# Fitting a helical minibinder to toxin CSTX-20

A phenylalanine on a loop of the spider toxin CSTX-20 lies among hydrophobic side chains from two different helices of a 94-residue minibinder. The toxin is our target, and that ring is a useful landmark in its binding site.

Target sequence: WNACTKQSDCEEDECCLDNLFFKRPYCEKRYGAEQRCSAAAVYKEDKDLYYFTCPCVPMYECLGKGSLDENGNTVMKNPKCIMPTL

Starting binder sequence: MEELIRELIERIKRVIYLDELIEERAAQGVSEREIQRMREEARRAHLLAVEAAIRVLRALAEEAERSGDPNDRRFARRQREKIEIIKARLRELQ

This is the structural model for those sequences.
């Protein structure tokens, strides 16, 4: 692993991540295209760091199938990295 | 699942806030005794965030395992591996 302080210290398919369990941020692989992902990534702009988990590779968003609960609220389940339609 | 993720995000924000506050107060020349109290609070907040993270990782794995899709099973294994890494890290700190 490679220590980092900002996103530009990492490769394009990586993010500079503080995963809460190591003492320093490090470059970790982002979720790849069509890969199952977690929408729990937290980005702090003034630190230029992600926390807990990386996002998807650039151009992709962690999106799931929308379904409705009994109240009509959209619930996203089993998300994957998808390139959004323009 | 959404409630677990929301709790984790709030605990992450608390950790970041306390770490920043400690830096500010140290730069202001606050006593070492006060800094130590703040570090103890930050340590407790960090452990709570770690516990919340384990709950989210476990829930993500269980959700993916229920899917039955091979790609989701690989994802679940990765989340469970992260939990084991976290547990090993916690043992080192003790």
């Amino acid at each position: 692993w490679n220590a980092c302080t900002k996103q530009s210290d990492c490769e394009e398919d990586e993010c500079c991540l503080d995963n809460l369990f190591f003492k320093r941020p490090y470059c970790e692989k982002r979720y790849g295209a069509e890969q199952r992902c977690s929408a729990a990534a937290v980005y702090k702009e003034d630190k230029d760091l992600y926390y807990f988990t990386c996002p998807c590779v650039p151009m992709y968003e962690c999106l799931g199938k929308g379904s409705l609960d009994e109240n009509g609220n959209t619930v996203m389940k089993n998300p994957k990295c998808i390139m959004p339609t323009l | 699942m959404e409630e677990l993720i929301r709790e984790l995000i709030e605990r992450i924000k608390r950790v970041i806030y306390l770490d920043e506050l400690i830096e500010e107060r140290a730069a202001q020349g606050v006593s070492e005794r006060e800094i130590q109290r703040m570090r103890e609070e930050a340590r407790r907040a960090h452990l709570l965030a770690v516990e919340a993270a384990i709950r989210v990782l476990r829930a993500l794995a269980e959700e993916a395992e229920r899917s039955g899709d091979p790609n989701d099973r690989r994802f679940a294994r990765r989340q469970r591996e992260k939990i084991e890494i976290i547990k090993a890290r916690l043992r080192e700190l003790q």

The landmark is target F52, which meets binder L8 on helix 1 and A53, V56 and L57 on helix 2. Helix 3 reaches target F21, R36 and C37. All structures and binding outcomes here are computed predictions, with nothing measured at the bench. Each trial alters the best design so far, called the incumbent, and is judged against it. Changes always refer to binder residues.

## Trial 1: I5L

Under the I5L variant, interaction with the target is predicted to be essentially unaffected. On helix 1, isoleucine and leucine both rest against target A40, suggesting that this small hydrophobic contact tolerates either branching pattern. The starting design remains the incumbent.

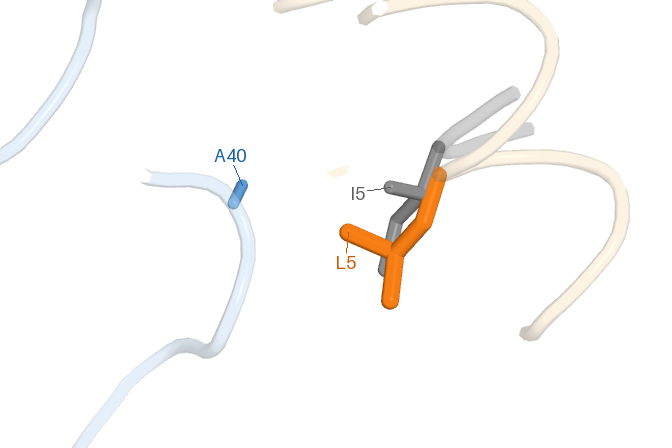
I5L beside target A40, with the old side chain in gray, the new in orange and the target's residues in blue. Throughout, dashed lines are the polar contacts of just the one model drawn; the text counts only contacts that most of the models share.

## Trial 2: I16Y

Flagging I16Y: probably looser than the incumbent, by prediction. I16 on helix 1 lies against target Y51. Tyrosine keeps that contact and also reaches target K44 and K47. Touching flexible lysines may offer too little to pay for accommodating the larger ring. I16 stays.

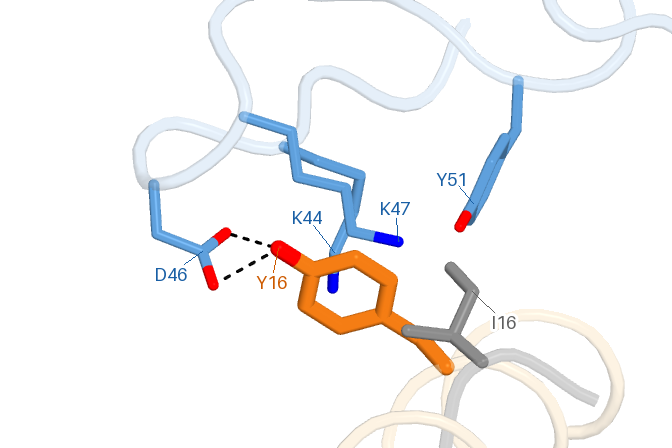
I16Y with target K44, D46, K47 and Y51.

## Trial 3: L57M, F75L, I86V

If we introduce L57M, F75L and I86V, we can expect much looser binding. In the incumbent, L57 meets target F52, F75 covers target R36 and C37, and I86 touches target F21. The variant cannot be placed reliably on the toxin. Disturbing several packing sites together may be responsible, but no single change can be blamed, and none is kept.

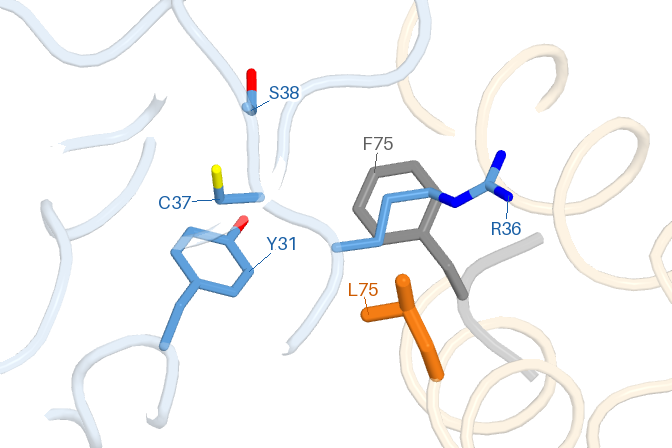
F75L with target Y31, R36, C37 and S38.

## Trial 4: A53F

With A53F, the modelled interaction is disfavoured. The methyl group of A53, on helix 2, already reaches target F52, and the variant's binding geometry is uncertain. A phenyl ring probably needs more room than this close approach allows, so alanine stays.

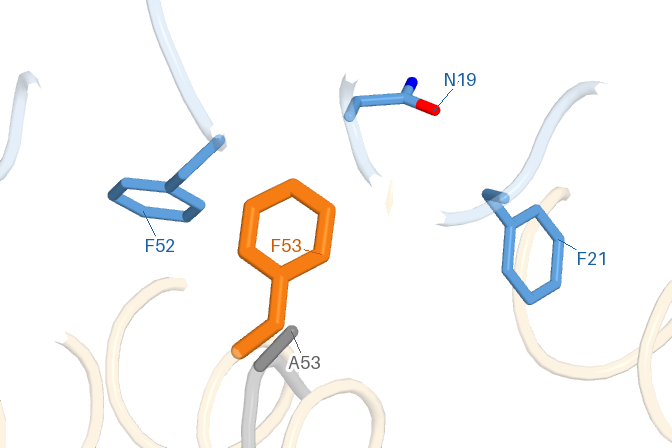
A53F with target N19, F21 and F52.

## Trial 5: I12Y

I12Y is flagged as likely looser than the incumbent in the prediction. I12 on helix 1 sits against target L20 and Y51. Tyrosine retains both, adds target F52 and hydrogen-bonds to the backbone of target N19. These apparent gains do not explain the result, and the change is set aside.

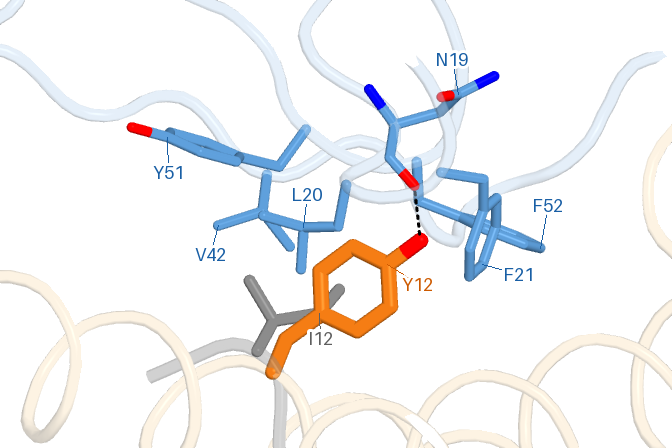
I12Y with target N19, L20, Y51 and F52.

## Trial 6: E2S, I5L, F75I

Introduce E2S, I5L and F75I, and predicted binding becomes far looser. Beforehand, binder E2 only grazes target T74, I5 meets target A40, and F75 lies on target R36 and C37. Afterwards, no dependable complex emerges. Since I5L is neutral alone, suspicion falls on the other changes, especially the loss of the F75 ring. The incumbent stands.

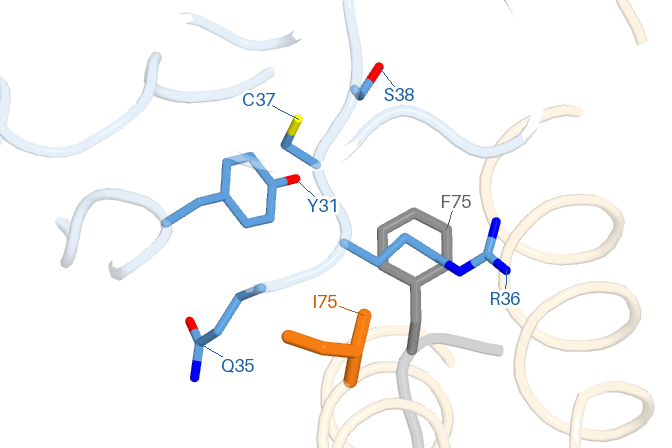
F75I with target Y31, Q35, R36, C37 and S38.

## Trial 7: L60E

Under L60E, interaction with the target is predicted to be strongly favoured. Leucine at this helix 2 position hardly reaches target R36 and S38, whereas glutamate sits against S38 and hydrogen-bonds to it. A carboxylate is a natural acceptor for a serine hydroxyl, which plausibly explains the gain.

The neighbours adjust too. Binder E63 gains a hydrogen bond to the backbone of target N78, and binder F75 extends onto target Y31 and S38, although binder D72 loses its salt bridge to target R36. The L60E design becomes the incumbent.

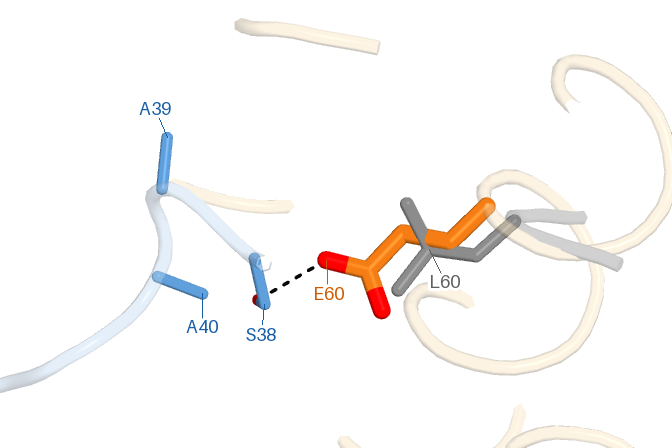
L60E with target S38, A39 and A40.

## Trial 8: L8Y, H46S, I86F

Flagging L8Y, H46S and I86F: expected to bind more loosely than the incumbent. Position 8 keeps its contact with target F52. The short serine gives up H46's hydrogen bond to the backbone of target L20 and merely brushes target F21. Position 86 shifts from target F21 to N19 and F52, and binder A53 also loses F21.

Binder R78 gains a hydrogen bond to the backbone of target K29 and contact with target Y31, apparently too little to offset those losses. None of the changes is retained.

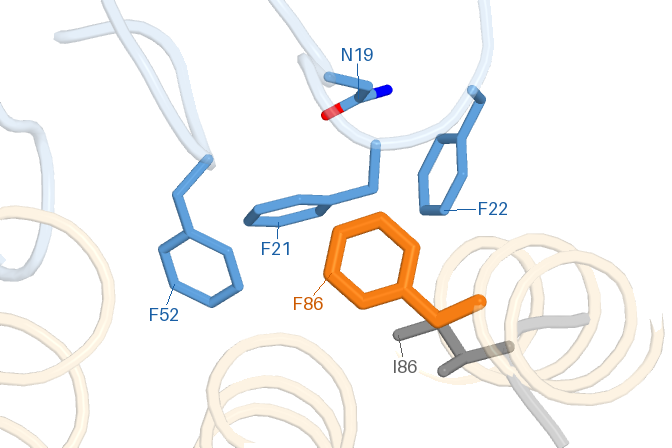
I86F with target N19, F21, F22 and F52.

## Trial 9: L8F, A49D, R89L

If we make L8F, A49D and R89L, the prediction is much weaker binding, with no trustworthy placement on the target. In the incumbent, L8 meets target F52, A49 skims target L20, and R89 both lies against target F21 and hydrogen-bonds to its backbone. Leucine's side chain cannot make that bond, and aspartate would put a charge beside a hydrophobic residue. Either could contribute, and the set is dropped.

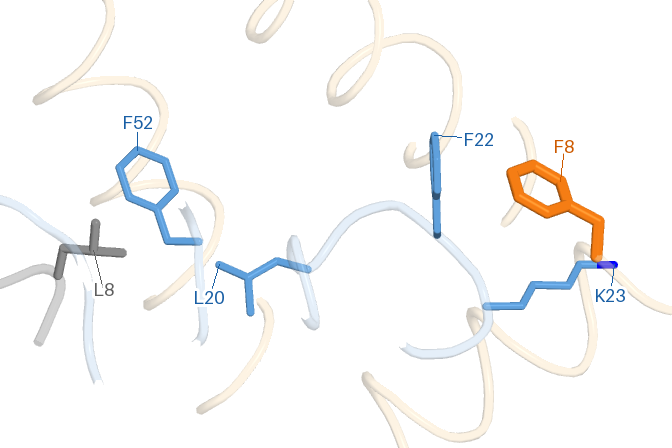
L8F laid onto the earlier design's pose, with target L20, F22, K23 and F52.

## Trial 10: F75V

Under F75V, the computed interaction is disfavoured. The F75 ring on helix 3 spans target Y31, R36, C37 and S38, while valine reaches only R36. That arginine gains contact with binder A64 and a salt bridge to binder D72, without making up the difference. This isolated change suggests that the patch needs a broad side chain, and F75 stays.

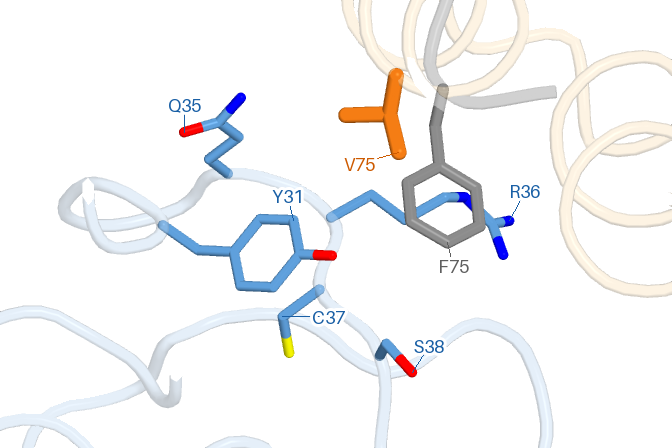
F75V with target Y31, Q35, R36, C37 and S38.

## Trial 11: V56I, K82Q, I86Y

V56I, K82Q and I86Y together are flagged as probably tighter than the incumbent in the prediction. Isoleucine's extra carbon lets position 56 reach target A40 while keeping F52. Position 82 stays peripheral, trading faint contact with target E28, Y31 and T53 for faint contact with F21. Binder Y86 hydrogen-bonds to the backbone of target N19 and nestles against target L20, F21 and F52.

Elsewhere, binder D72 engages target R36 and N78, and binder I85 meets target F21. However, binder I12 loses target L20, and binder V50 and A53 lose target F21. The credit cannot be divided here, and all three changes enter the new incumbent.

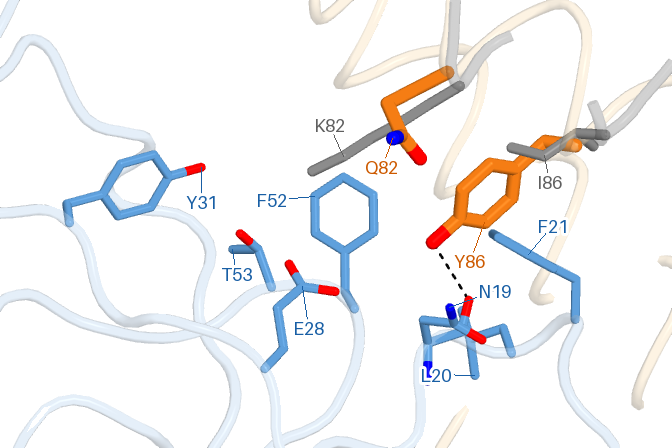
I86Y and K82Q with target N19, L20, F21, E28, Y31, F52 and T53.

## Trial 12: V50L, F75R, I85L

If we introduce V50L, F75R and I85L, we can expect far looser binding. Binder V50 has only glancing contact with target L20, I85 touches target F21, and F75 covers the patch around target R36. The variant's contacts cannot be assigned with confidence. An arginine facing target R36 could be repelled, though this trial does not isolate that effect. The incumbent is unchanged.

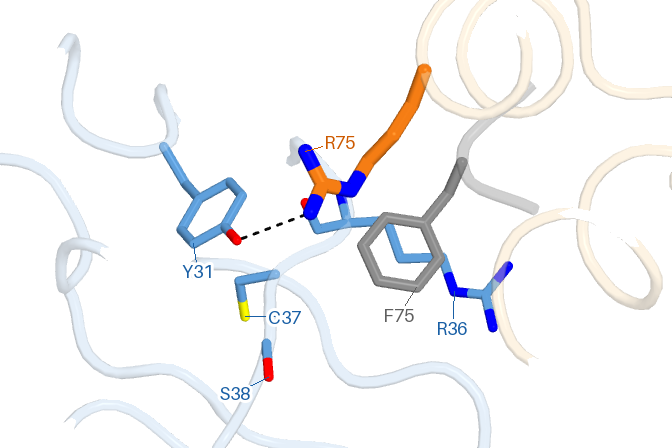
F75R with target Y31, R36, C37 and S38.

## Trial 13: I9V

With I9V, the modelled interaction is about the same. Valine still reaches target V42 from helix 1, so isoleucine's extra carbon appears dispensable here. With no advantage to switching, I9 stays.

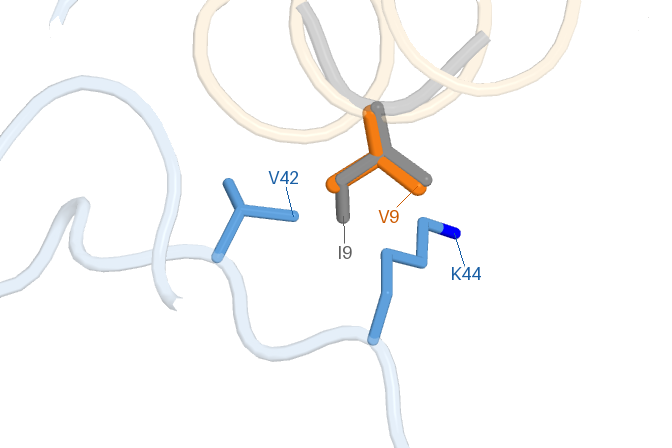
I9V with target V42 and K44.

## Trial 14: L8F, I12Y, L57I

Flagging L8F, I12Y and L57I: predicted to be much looser than the incumbent. Position 8 adds target L20 to its F52 contact, position 12 exchanges target V42 for L20 while keeping Y51, and position 57 stays on target F52.

Meanwhile, binder I16 loses target K44, binder I56 loses target A40, and binder R78 loses its salt bridge to target E28. The bulkier rings on helix 1 may push the binder out of register, consistent with I12Y faring worse alone. We keep none of these changes.

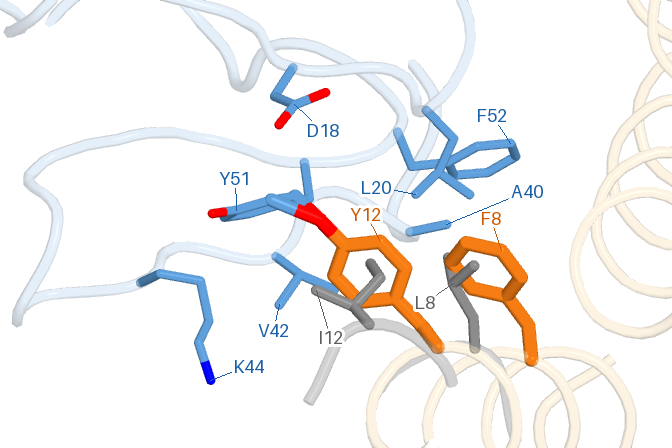
I12Y and L8F with target L20, A40, V42, K44, Y51 and F52.

## Trial 15: E60L, F75Y, L90A

Introduce E60L, F75Y and L90A, and computed binding weakens sharply. Leucine at 60 forfeits the hydrogen bond to target S38. Tyrosine at 75 holds target R36 and C37 but loses Y31 and S38, while position 90 has no lasting contact either way. Binder I56 also leaves target A40, and binder E63 and D72 no longer lie against target N78. Undoing L60E is a likely contributor, given trial 7, and the set is discarded.

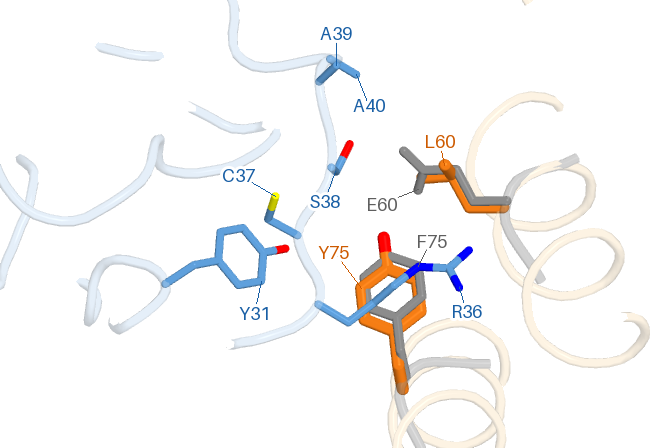
F75Y and E60L with target Y31, R36, C37, S38 and A40.

## Trial 16: E60F

Under E60F, interaction with the target is predicted to be strongly disfavoured. Phenylalanine touches target S38 and A40, but its ring cannot replace glutamate's hydrogen bond. Binder I56 loses target A40, and binder E63 loses both its packing and its backbone hydrogen bond with target N78. With leucine and phenylalanine both trailing glutamate, polar pairing seems to matter more here than bulk. E60 stays.

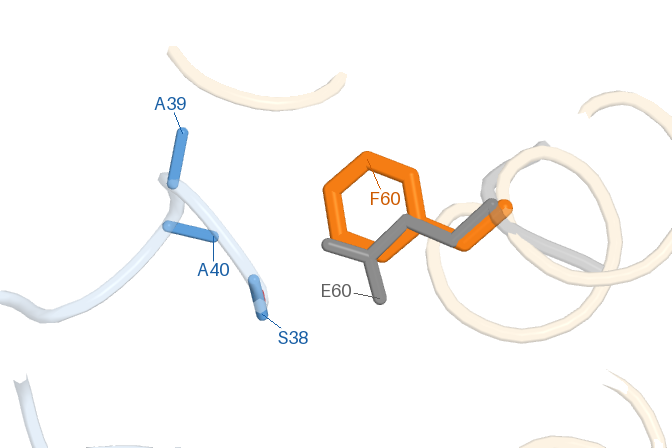
E60F with target S38, A39 and A40.

## Trial 17: Y86A

Flagging Y86A: probably tighter than the incumbent, by prediction. Alanine gives up the hydrogen bond to target N19 and the contacts with target L20 and F52, keeping only F21. In return, binder I12 regains target L20, and binder V50 and A53 regain target F21.

A small residue may let this target loop settle against helices 1 and 2. The result also hints that the gain in trial 11 owes more to V56I or K82Q than to the tyrosine. The A86 design becomes the incumbent.

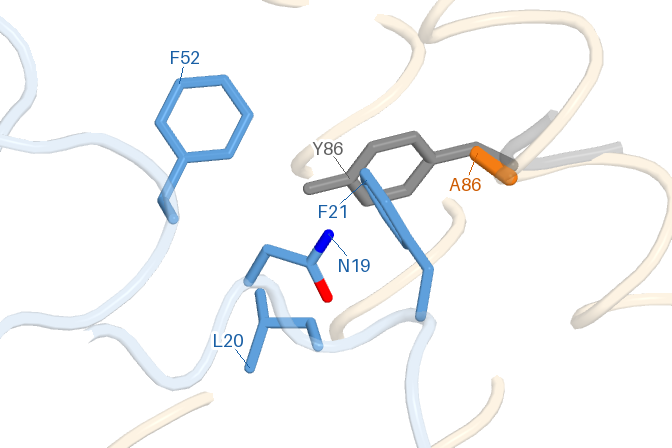
Y86A with target N19, L20, F21 and F52.

## Trial 18: D72Y

If we introduce D72Y, we can expect steady binding. On helix 3, tyrosine replaces the salt bridge to target R36 with packing against it and keeps target N78, while binder I85 gains target F22. Aromatic rings often lie well against arginine, which may balance the lost charge pair. D72 is retained.

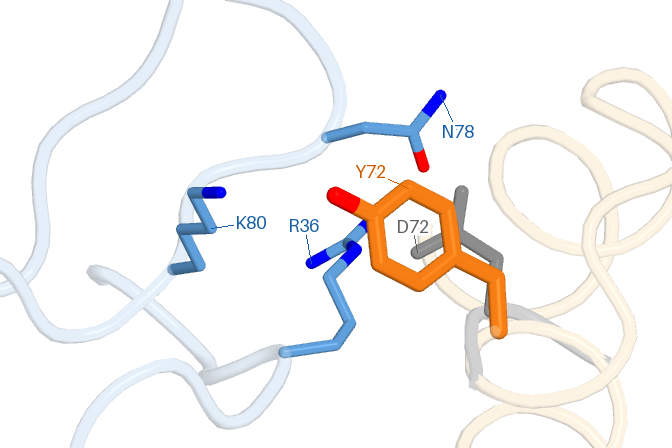
D72Y with target R36, N78 and K80.

## Trial 19: E63K

Under E63K, the predicted interaction is largely unaffected. E63 on helix 2 forms a salt bridge with target R36, touches target K77 and N78, and hydrogen-bonds to the N78 backbone. Lysine only grazes target M76 and N78. The contacts do not explain why so much can be lost without penalty. The incumbent keeps E63.

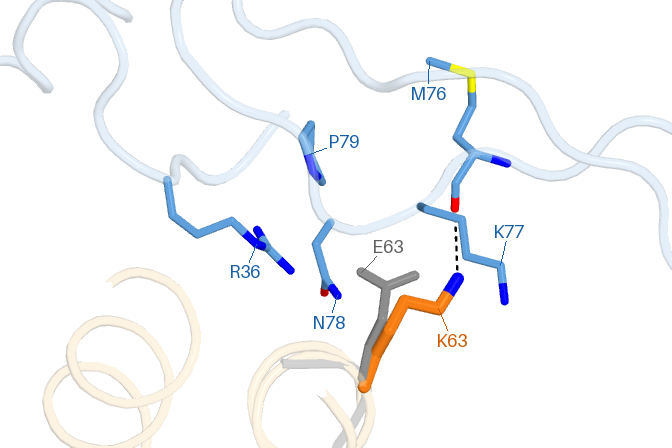
E63K with target R36, M76, K77, N78 and P79.

## What this target wants from a binder

The best design overall comes from trial 17. It carries V56I, L60E, K82Q and I86A relative to the start, and is predicted to bind far better, with a confidently modelled interface.

Final binder sequence: MEELIRELIERIKRVIYLDELIEERAAQGVSEREIQRMREEARRAHLLAVEAAIRILRAEAEEAERSGDPNDRRFARRQREQIEIAKARLRELQ

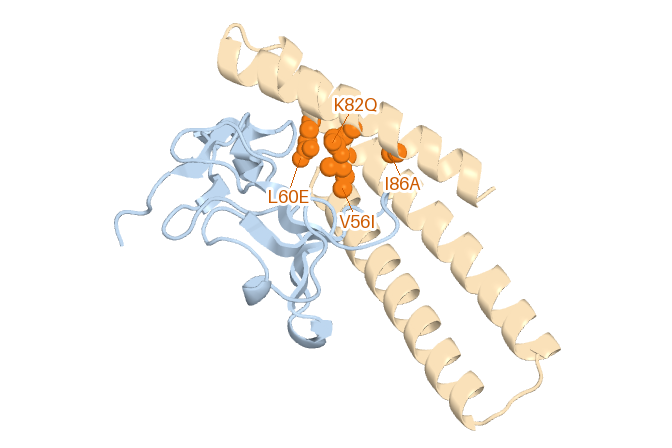
The whole final complex, with the target pale blue, the binder pale orange and side chains that differ from the start as orange spheres.

The predictions most clearly favour glutamate at binder position 60, hydrogen-bonded to target S38, alongside phenylalanine at 75 covering target Y31, R36, C37 and S38. Around target L20, F21 and F52, they favour aliphatic binder residues at 8, 12, 56 and 57, with alanines at 53 and 86 apparently leaving room for the target's rings. Binder I16 extends this surface to target Y51, and binder H46 hydrogen-bonds to the target backbone at L20.

Binder positions 5 and 9 tolerate the conservative changes tried, and either salt bridge to target R36, from 63 or 72, appears individually replaceable. The predictions argue against a hydrophobic residue at 60, a small one at 75, and aromatic rings at 12, 16, 53 or 86. A larger side chain can gain contacts of its own while the interface as a whole fits less well.